Tuning a nanobody against an anti-sigma factor antagonist

A phenylalanine, set in a helix among leucine, valine and isoleucine side chains, marks a hydrophobic patch on an anti-sigma factor antagonist from Rhodospirillales. This protein is the target, and the binder is a nanobody. All structures here, and all verdicts on whether binding rises, falls or holds, are computed rather than measured.

Target sequence: MEIREEKVEGATILVPVTRVDSATAKAFEARVLQVVNSGVARIVLDFAEMDYISSAGLRVVLVGAKMTRAPRKFVLCGMKPHIREVFDVSGFAKILAIFPDRAGALSA

Starting nanobody: EVQLVESGGGLVQPGGSLRLSCAASGFTEDFLAESWVRQAPGKGLEWVATIRVFLDKKDYVDSVKGRFTISRDNAKKSLYLQMNSLRAEDTAVYYCAKRVFSSGGTYTDYRGQGTLVTVSS

A model of the two together, with the target as the first chain:
């Protein structure tokens, strides 16, 4: 599974590529938790390159968000409409910050 | 090959109780949301209750709040509706509905065949 990582001032951006499914969810989780455990103030998951997310992928996002305690931020951005719909139906969009793009995610 | 099968309907007097069950089989993907909907004779479908699975958040239509309880058993893949203080207007066919992860990157909605609840003297 390809996951791009970009470090900027005060934040780490993770860009999972193509899909998170049952075969790739462990690798995705390991990377998300690695960044959470790094202590960085802001974690951004940028879904601009994601075409598919499974239940396992959604659980990784929930775990990462729950382990990122205030005042640190765990924010999402860049979702294609069909990916955003999964977050809406699950009720997840009501509890986490989701932005159209990185600019919003980095400034919030 | 996937199936949702409702059970537990029947004839009950006003003020009585029933517990509806929905057994799921053949599903390989997890559920996003699980719901009960109902259709009274000659009427359209009415949403009754939903659980949003990842948040375990329950929501009900106002007319059943305090009388109906939605629940699920994760191990059995079963959905339940406990119906107390039943009224004549609760007479309907009750359907189990589930939103299930799809390999196409969103979800597919499934609905069972329904179970009839009749509340009458």
């Amino acid at each position: 599974m390809e996951i791009r990582e970009e470090k900027v001032e005060g934040a780490t951006i993770l860009v999972p590529v193509t899909r998170v499914d049952s075969a790739t969810a462990k690798a995705f989780e390991a990377r998300v938790l690695q960044v959470v455990n790094s202590g960085v103030a802001r974690i951004v998951l940028d879904f601009a390159e994601m075409d598919y997310i499974s239940s396992a992928g959604l659980r990784v996002v929930l775990v990462g968000a729950k382990m990122t305690r205030a005042p640190r931020k765990f924010v999402l951005c860049g979702m294609k409409p069909h990916i955003r719909e999964v977050f809406d139906v699950s009720g997840f969009a009501k509890i986490l910050a989701i932005f159209p793009d990185r600019a919003g995610a980095l400034s919030a | 090959e996937v199936q949702l099968v409702e059970s537990g309907g029947g004839l009950v007097q006003p003020g009585g109780s029933l517990r509806l069950s929905c057994a799921a089989s053949g599903f390989t993907e997890d559920f996003l949301a699980e719901s009960w909907v109902r259709q009274a004779p000659g009427k359209g479908l009415e949403w009754v209750a939903t659980i949003r699975v990842f948040l375990d958040k329950k929501d009900y239509v106002d007319s059943v709040k305090g009388r109906f309880t939605i629940s699920r058993d994760n191990a059995k893949k079963s959905l339940y509706l406990q119906m107390n203080s039943l009224r004549a207007e609760d007479t309907a066919v009750y359907y189990c509905a589930k939103r299930v992860f799809s390999s196409g990157g969103t979800y597919t909605d499934y609905r069972g065949q329904g179970t009839l609840v009749t509340v009458s003297s």

Numbering runs sequentially along each chain, with no antibody scheme. Each mutant is made from and compared with the parent sequence, the best design so far.

The first mutant carries L55V in CDR2, where Leu55 rests on the target's Gly91, Phe92 and Ile95. The prediction is that L55V leaves the nanobody binding less tightly. No reliable bound structure emerges, but the shorter valine may fill this patch less well in these surroundings. The parent sequence stays.

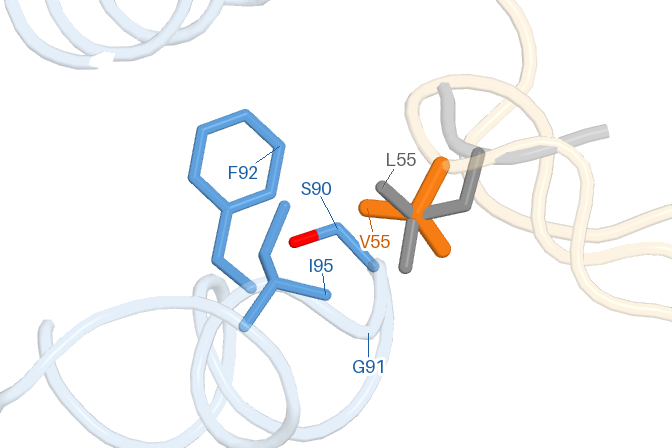
L55V is shown with the old side chain gray, the new one orange, and target Gly91, Phe92 and Ile95 blue. In every panel, a dashed line is a polar contact in that particular model; the description keeps to bonds found in a majority of the models.

F54D/S102R replaces Phe54 of CDR2, which lies against target Ser55, Leu58 and Arg59, and Ser102 of CDR3, which grazes target Tyr52. Once both are introduced, the nanobody is predicted to become a much weaker binder. Its placement is uncertain. Burying a carboxylate beside a leucine could be costly, though either substitution may be responsible.

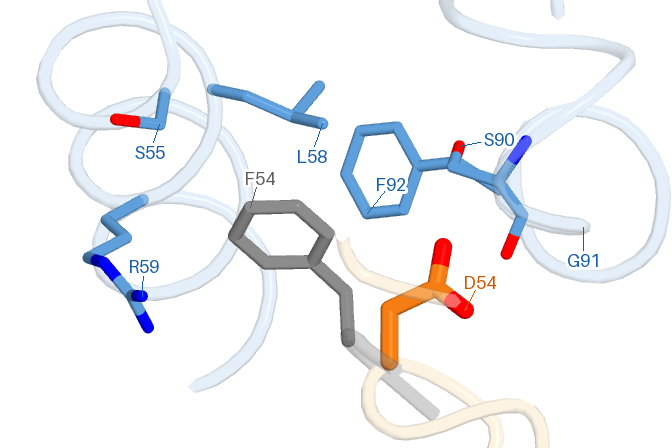
F54D is overlaid on the parent pose by target Ser55, Leu58 and Arg59.

F54Y/Y107A adds a hydroxyl to the same phenylalanine and truncates Tyr107 of CDR3, which hydrogen-bonds to target Glu85 and leans on it and Val89. In silico, affinity declines sharply relative to the parent sequence. The new contacts cannot be trusted, but alanine presumably leaves that target helix poorly covered, and the hydroxyl may also fit badly.

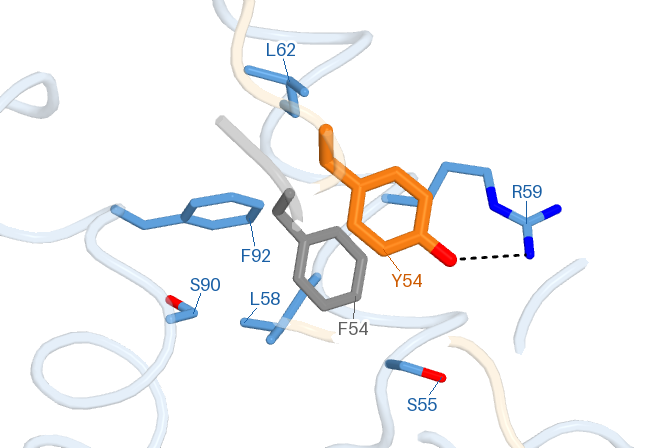
F54Y appears beside target Leu58, Arg59 and Leu62.

D30L alters Asp30 of CDR1, which forms a salt bridge with target Arg59 and touches and hydrogen-bonds to target Ser55. The change is predicted to hurt binding badly, and it yields no dependable pose. Leucine is similar in size but has neither charge nor hydrogen-bonding groups, suggesting that the carboxylate is what matters.

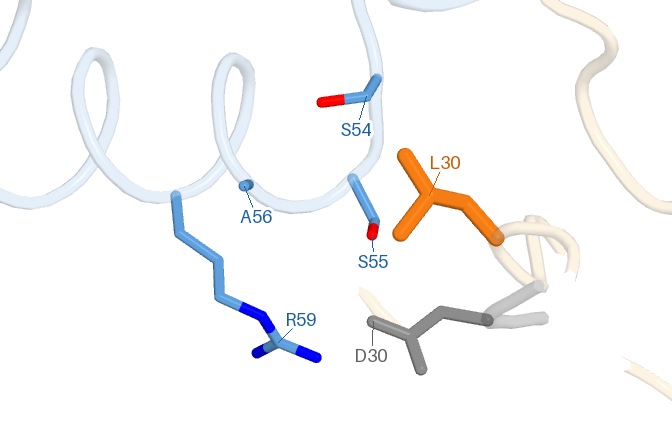
D30L is laid onto the parent pose near target Ser55 and Arg59.

S103F/T106D changes two peripheral CDR3 residues: Ser103 brushes target Tyr52, and Thr106 skims target His82, Glu85 and Val86. The pair is expected to leave the nanobody binding far less tightly. With no convincing complex to inspect, crowding by the ring and repulsion between the aspartate and target Glu85 are only possibilities.

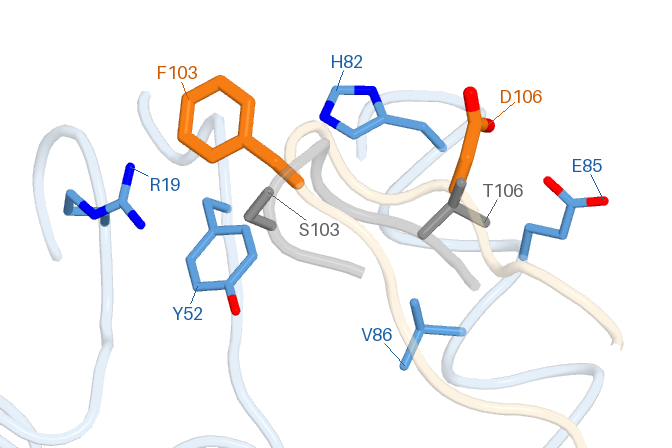
S103F/T106D is overlaid on the parent pose by target Tyr52, His82 and Glu85.

D30G/L32G strips CDR1 of Asp30, the partner of target Arg59, and Leu32, which sits against target Val89. Once the glycines are in, the modelled nanobody becomes a far weaker binder with no settled position. Losing the salt bridge could suffice, as D30L suggests, and glycines may also loosen the loop.

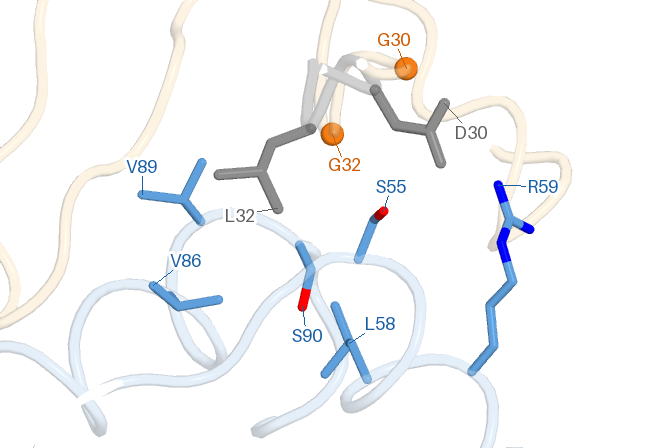
D30G/L32G is laid onto the parent pose near target Ser55, Arg59 and Val89.

D30T/S102L again replaces the salt-bridging aspartate, along with the serine bordering target Tyr52. Computed affinity falls far below that of the parent sequence, and the contacts are unresolved. Threonine can hydrogen-bond but lacks a charge, which fits the earlier losses at binder position 30, although the leucine may contribute.

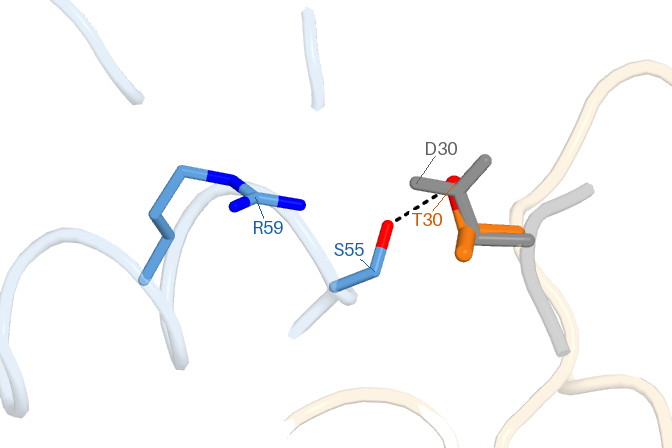
D30T appears with target Ser55 and Arg59.

F54V shrinks the binder residue lying on target Ser55, Leu58 and Arg59. The change is predicted to be roughly neutral for binding. Valine keeps those neighbours and adds target Phe92. Elsewhere, binder Leu32 gains target Val86, binder Phe101 trades target Ser54 and Ser55 for Tyr52 and Ile83, and binder Arg52 is no longer close to target Lys94. A nonpolar side chain apparently serves here without a ring, but the substitution is not carried forward.

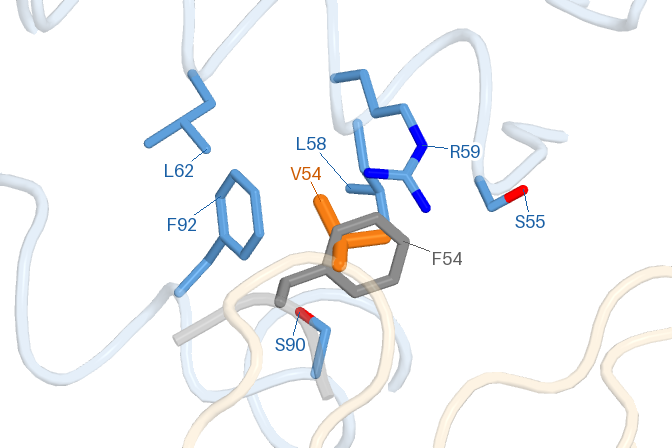
F54V is shown among target Ser55, Leu58, Arg59 and Phe92.

Y107F removes only the hydroxyl from the tyrosine that meets target Glu85 and Val89. By prediction, it leaves the nanobody binding much less tightly. No credible pose remains, and the likely inference is that this parent sequence depends on the hydrogen bond to target Glu85, at least while a ring occupies the position.

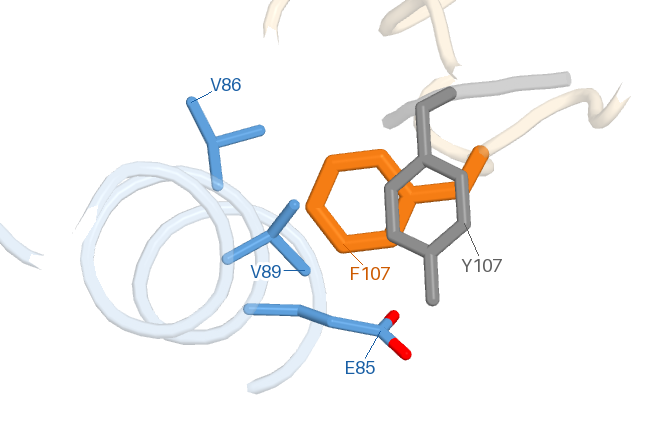
Y107F is overlaid on the parent pose by target Glu85, Val86 and Val89.

S102I/G105W enlarges two CDR3 residues that lightly touch target Tyr52, with Gly105 also skirting target His82 and Val86. Once they are introduced, the nanobody is expected to become a much weaker binder. Its binding geometry is unclear. There may be no room for such bulk, or the loop may need glycine's flexibility.

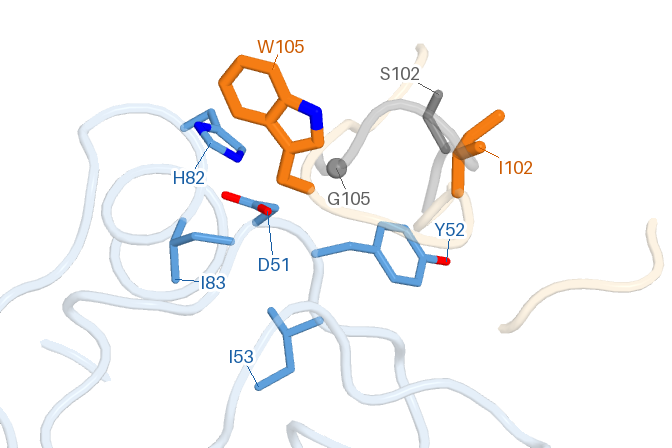
S102I/G105W is laid onto the parent pose near target Tyr52 and His82.

E29L/F54E replaces Glu29 of CDR1, which just reaches target Tyr52, and the phenylalanine on target Ser55, Leu58 and Arg59. In silico, affinity drops steeply from that of the parent sequence, and no reliable complex forms. As with F54D, an acid may suit this spot poorly despite the nearby arginine, but neither acid is tested alone.

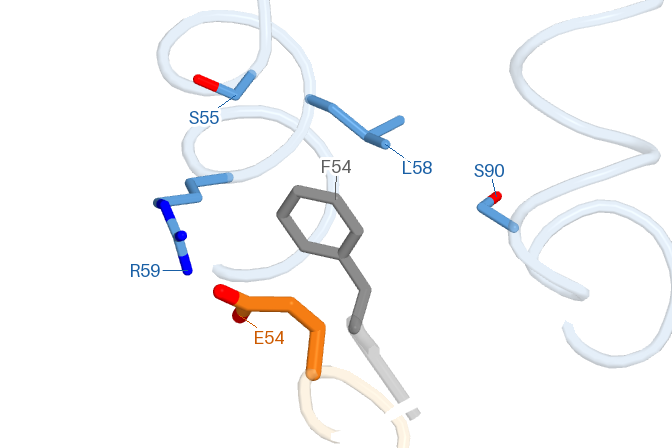
F54E is overlaid on the parent pose by target Ser55, Leu58 and Arg59.

R52Y/L55V changes two CDR2 residues. Binder Arg52 touches target Ser90 and lies near the like charge of target Lys94, while binder Leu55 covers target Gly91, Phe92 and Ile95. The change is predicted to help binding, and this mutant becomes the parent sequence. The new tyrosine spreads across target Val89, Ser90, Gly91 and Lys94, and the valine keeps the leucine's partners. Binder Asp59 gains a salt bridge to target Lys94, while binder Leu32 eases off target Val89. Since L55V alone was unfavourable, the tyrosine probably drives the gain by replacing repulsion with broad packing.

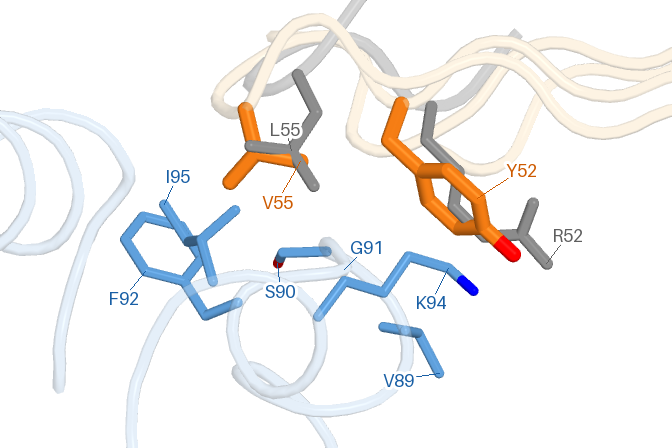
R52Y/L55V appears against target Val89, Ser90, Gly91, Phe92, Lys94 and Ile95.

L32W/Y107L replaces Leu32, now only grazing target Leu58, Val89 and Ser90, and Tyr107, still on target Glu85 and Val89. The pair is expected to leave the nanobody binding far less tightly. There is no trustworthy structure to show whether the tryptophan's bulk or the lost hydrogen bond is at fault.

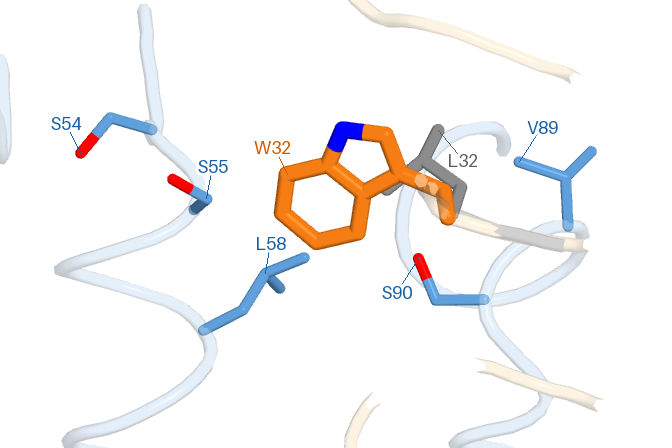
L32W is laid onto the parent pose near target Leu58, Val89 and Ser90.

Y52G/F101L removes the binder's new tyrosine from target Val89, Ser90, Gly91 and Lys94, and trims Phe101 of CDR3, which contacts target Ser54 and Val86. Once both are introduced, the modelled nanobody becomes a much weaker binder that cannot be placed with confidence. Glycine presumably cannot replace the tyrosine's packing, though this mutant alone does not separate the two effects.

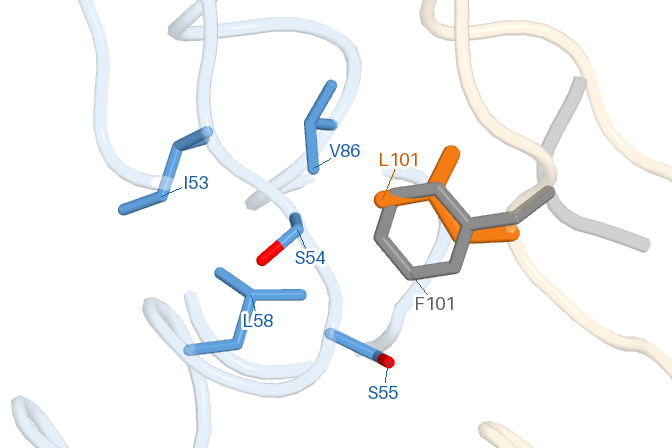
F101L is shown by target Ser54, Leu58 and Val86.

F101L now comes by itself, at the same contact with target Ser54 and Val86. In silico, affinity improves over the parent sequence, and the substitution is carried forward. Leucine keeps both partners, and binder Asp30 loses its hydrogen bond to target Ser55, so the contacts do not explain the gain. The result does point to Y52G as the cause of the preceding loss.

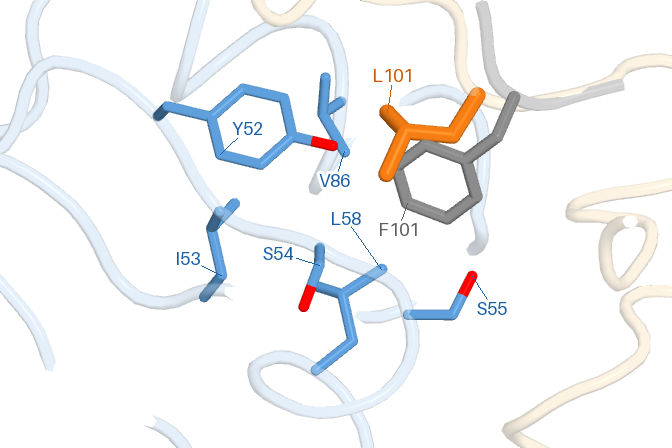
F101L appears with target Tyr52, Ser54, Leu58 and Val86.

L32Y/T106I alters Leu32, which now rests on target Ser90, and Thr106, in slight contact with target Val86. The change is predicted to hurt binding severely, leaving the pose undetermined. Together with the L32W mutant, this suggests little room for a ring at binder position 32, although each carries a second substitution.

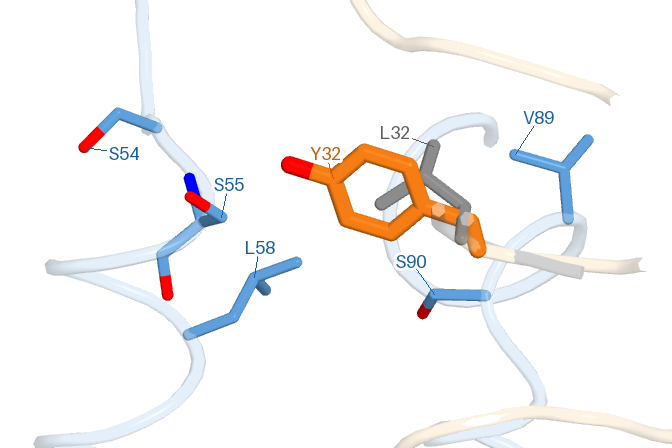
L32Y is shown beside target Leu58, Val89 and Ser90.

F54L/Y107L replaces Phe54, now against target Ser55 and Phe92, and Tyr107, which hydrogen-bonds to target Glu85 and covers target Val89. The prediction is that the pair leaves the nanobody binding more tightly, and both are kept. Binder Leu54 meets target Leu58 and Arg59, and binder Leu107 spans target Glu85, Val86 and Val89. Binder Leu32 shifts from target Ser90 to Val89, and binder Ser103 gains a backbone hydrogen bond to target Tyr52. A snugger aliphatic fit may outweigh the lost hydroxyl, but neither leucine can be credited alone.

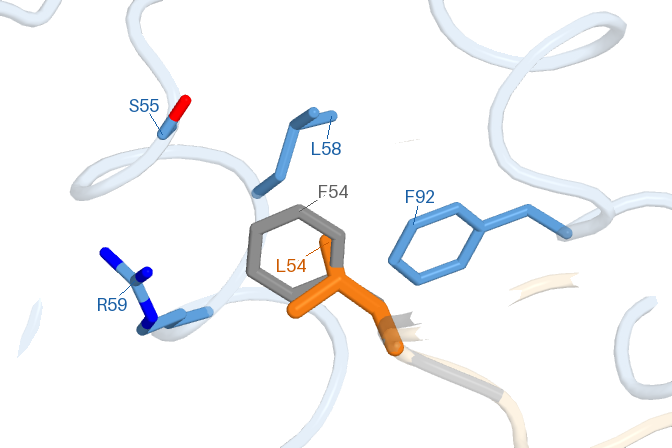
F54L appears among target Ser55, Leu58, Arg59 and Phe92.

The best design overall carries R52Y/F54L/L55V/F101L/Y107L. It is predicted to bind far better than the starting nanobody, with moderate confidence in the modelled interface.

Final nanobody: EVQLVESGGGLVQPGGSLRLSCAASGFTEDFLAESWVRQAPGKGLEWVATIYVLVDKKDYVDSVKGRFTISRDNAKKSLYLQMNSLRAEDTAVYYCAKRVLSSGGTLTDYRGQGTLVTVSS

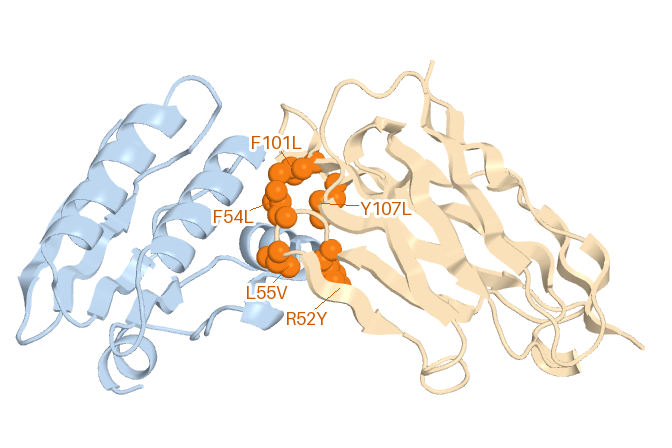
The whole final complex shows the target in pale blue, the binder in pale orange, and side chains that differ from the start as orange spheres.

For this target, the predictions favor a binder with a mostly aliphatic centre and acids to meet the target's basic residues. Binder leucines at 32, 54, 101 and 107, with valine at 55, cover target Leu58, Val86, Val89, Phe92 and Ile95. Binder Asp30 pairs with target Arg59, and binder Asp59 with target Lys94, beside which tyrosine suits binder position 52 better than arginine or glycine. Binder Lys57 and Arg99 add packing, and Ser103 a backbone hydrogen bond. The predictions argue against losing the charge at binder position 30 and, less firmly, against acids at 54, rings at 32, and added bulk or charge along 102 to 106. Positions 55 and 107 appear sensitive to context, so substitutions there are best judged together with the rest of the interface.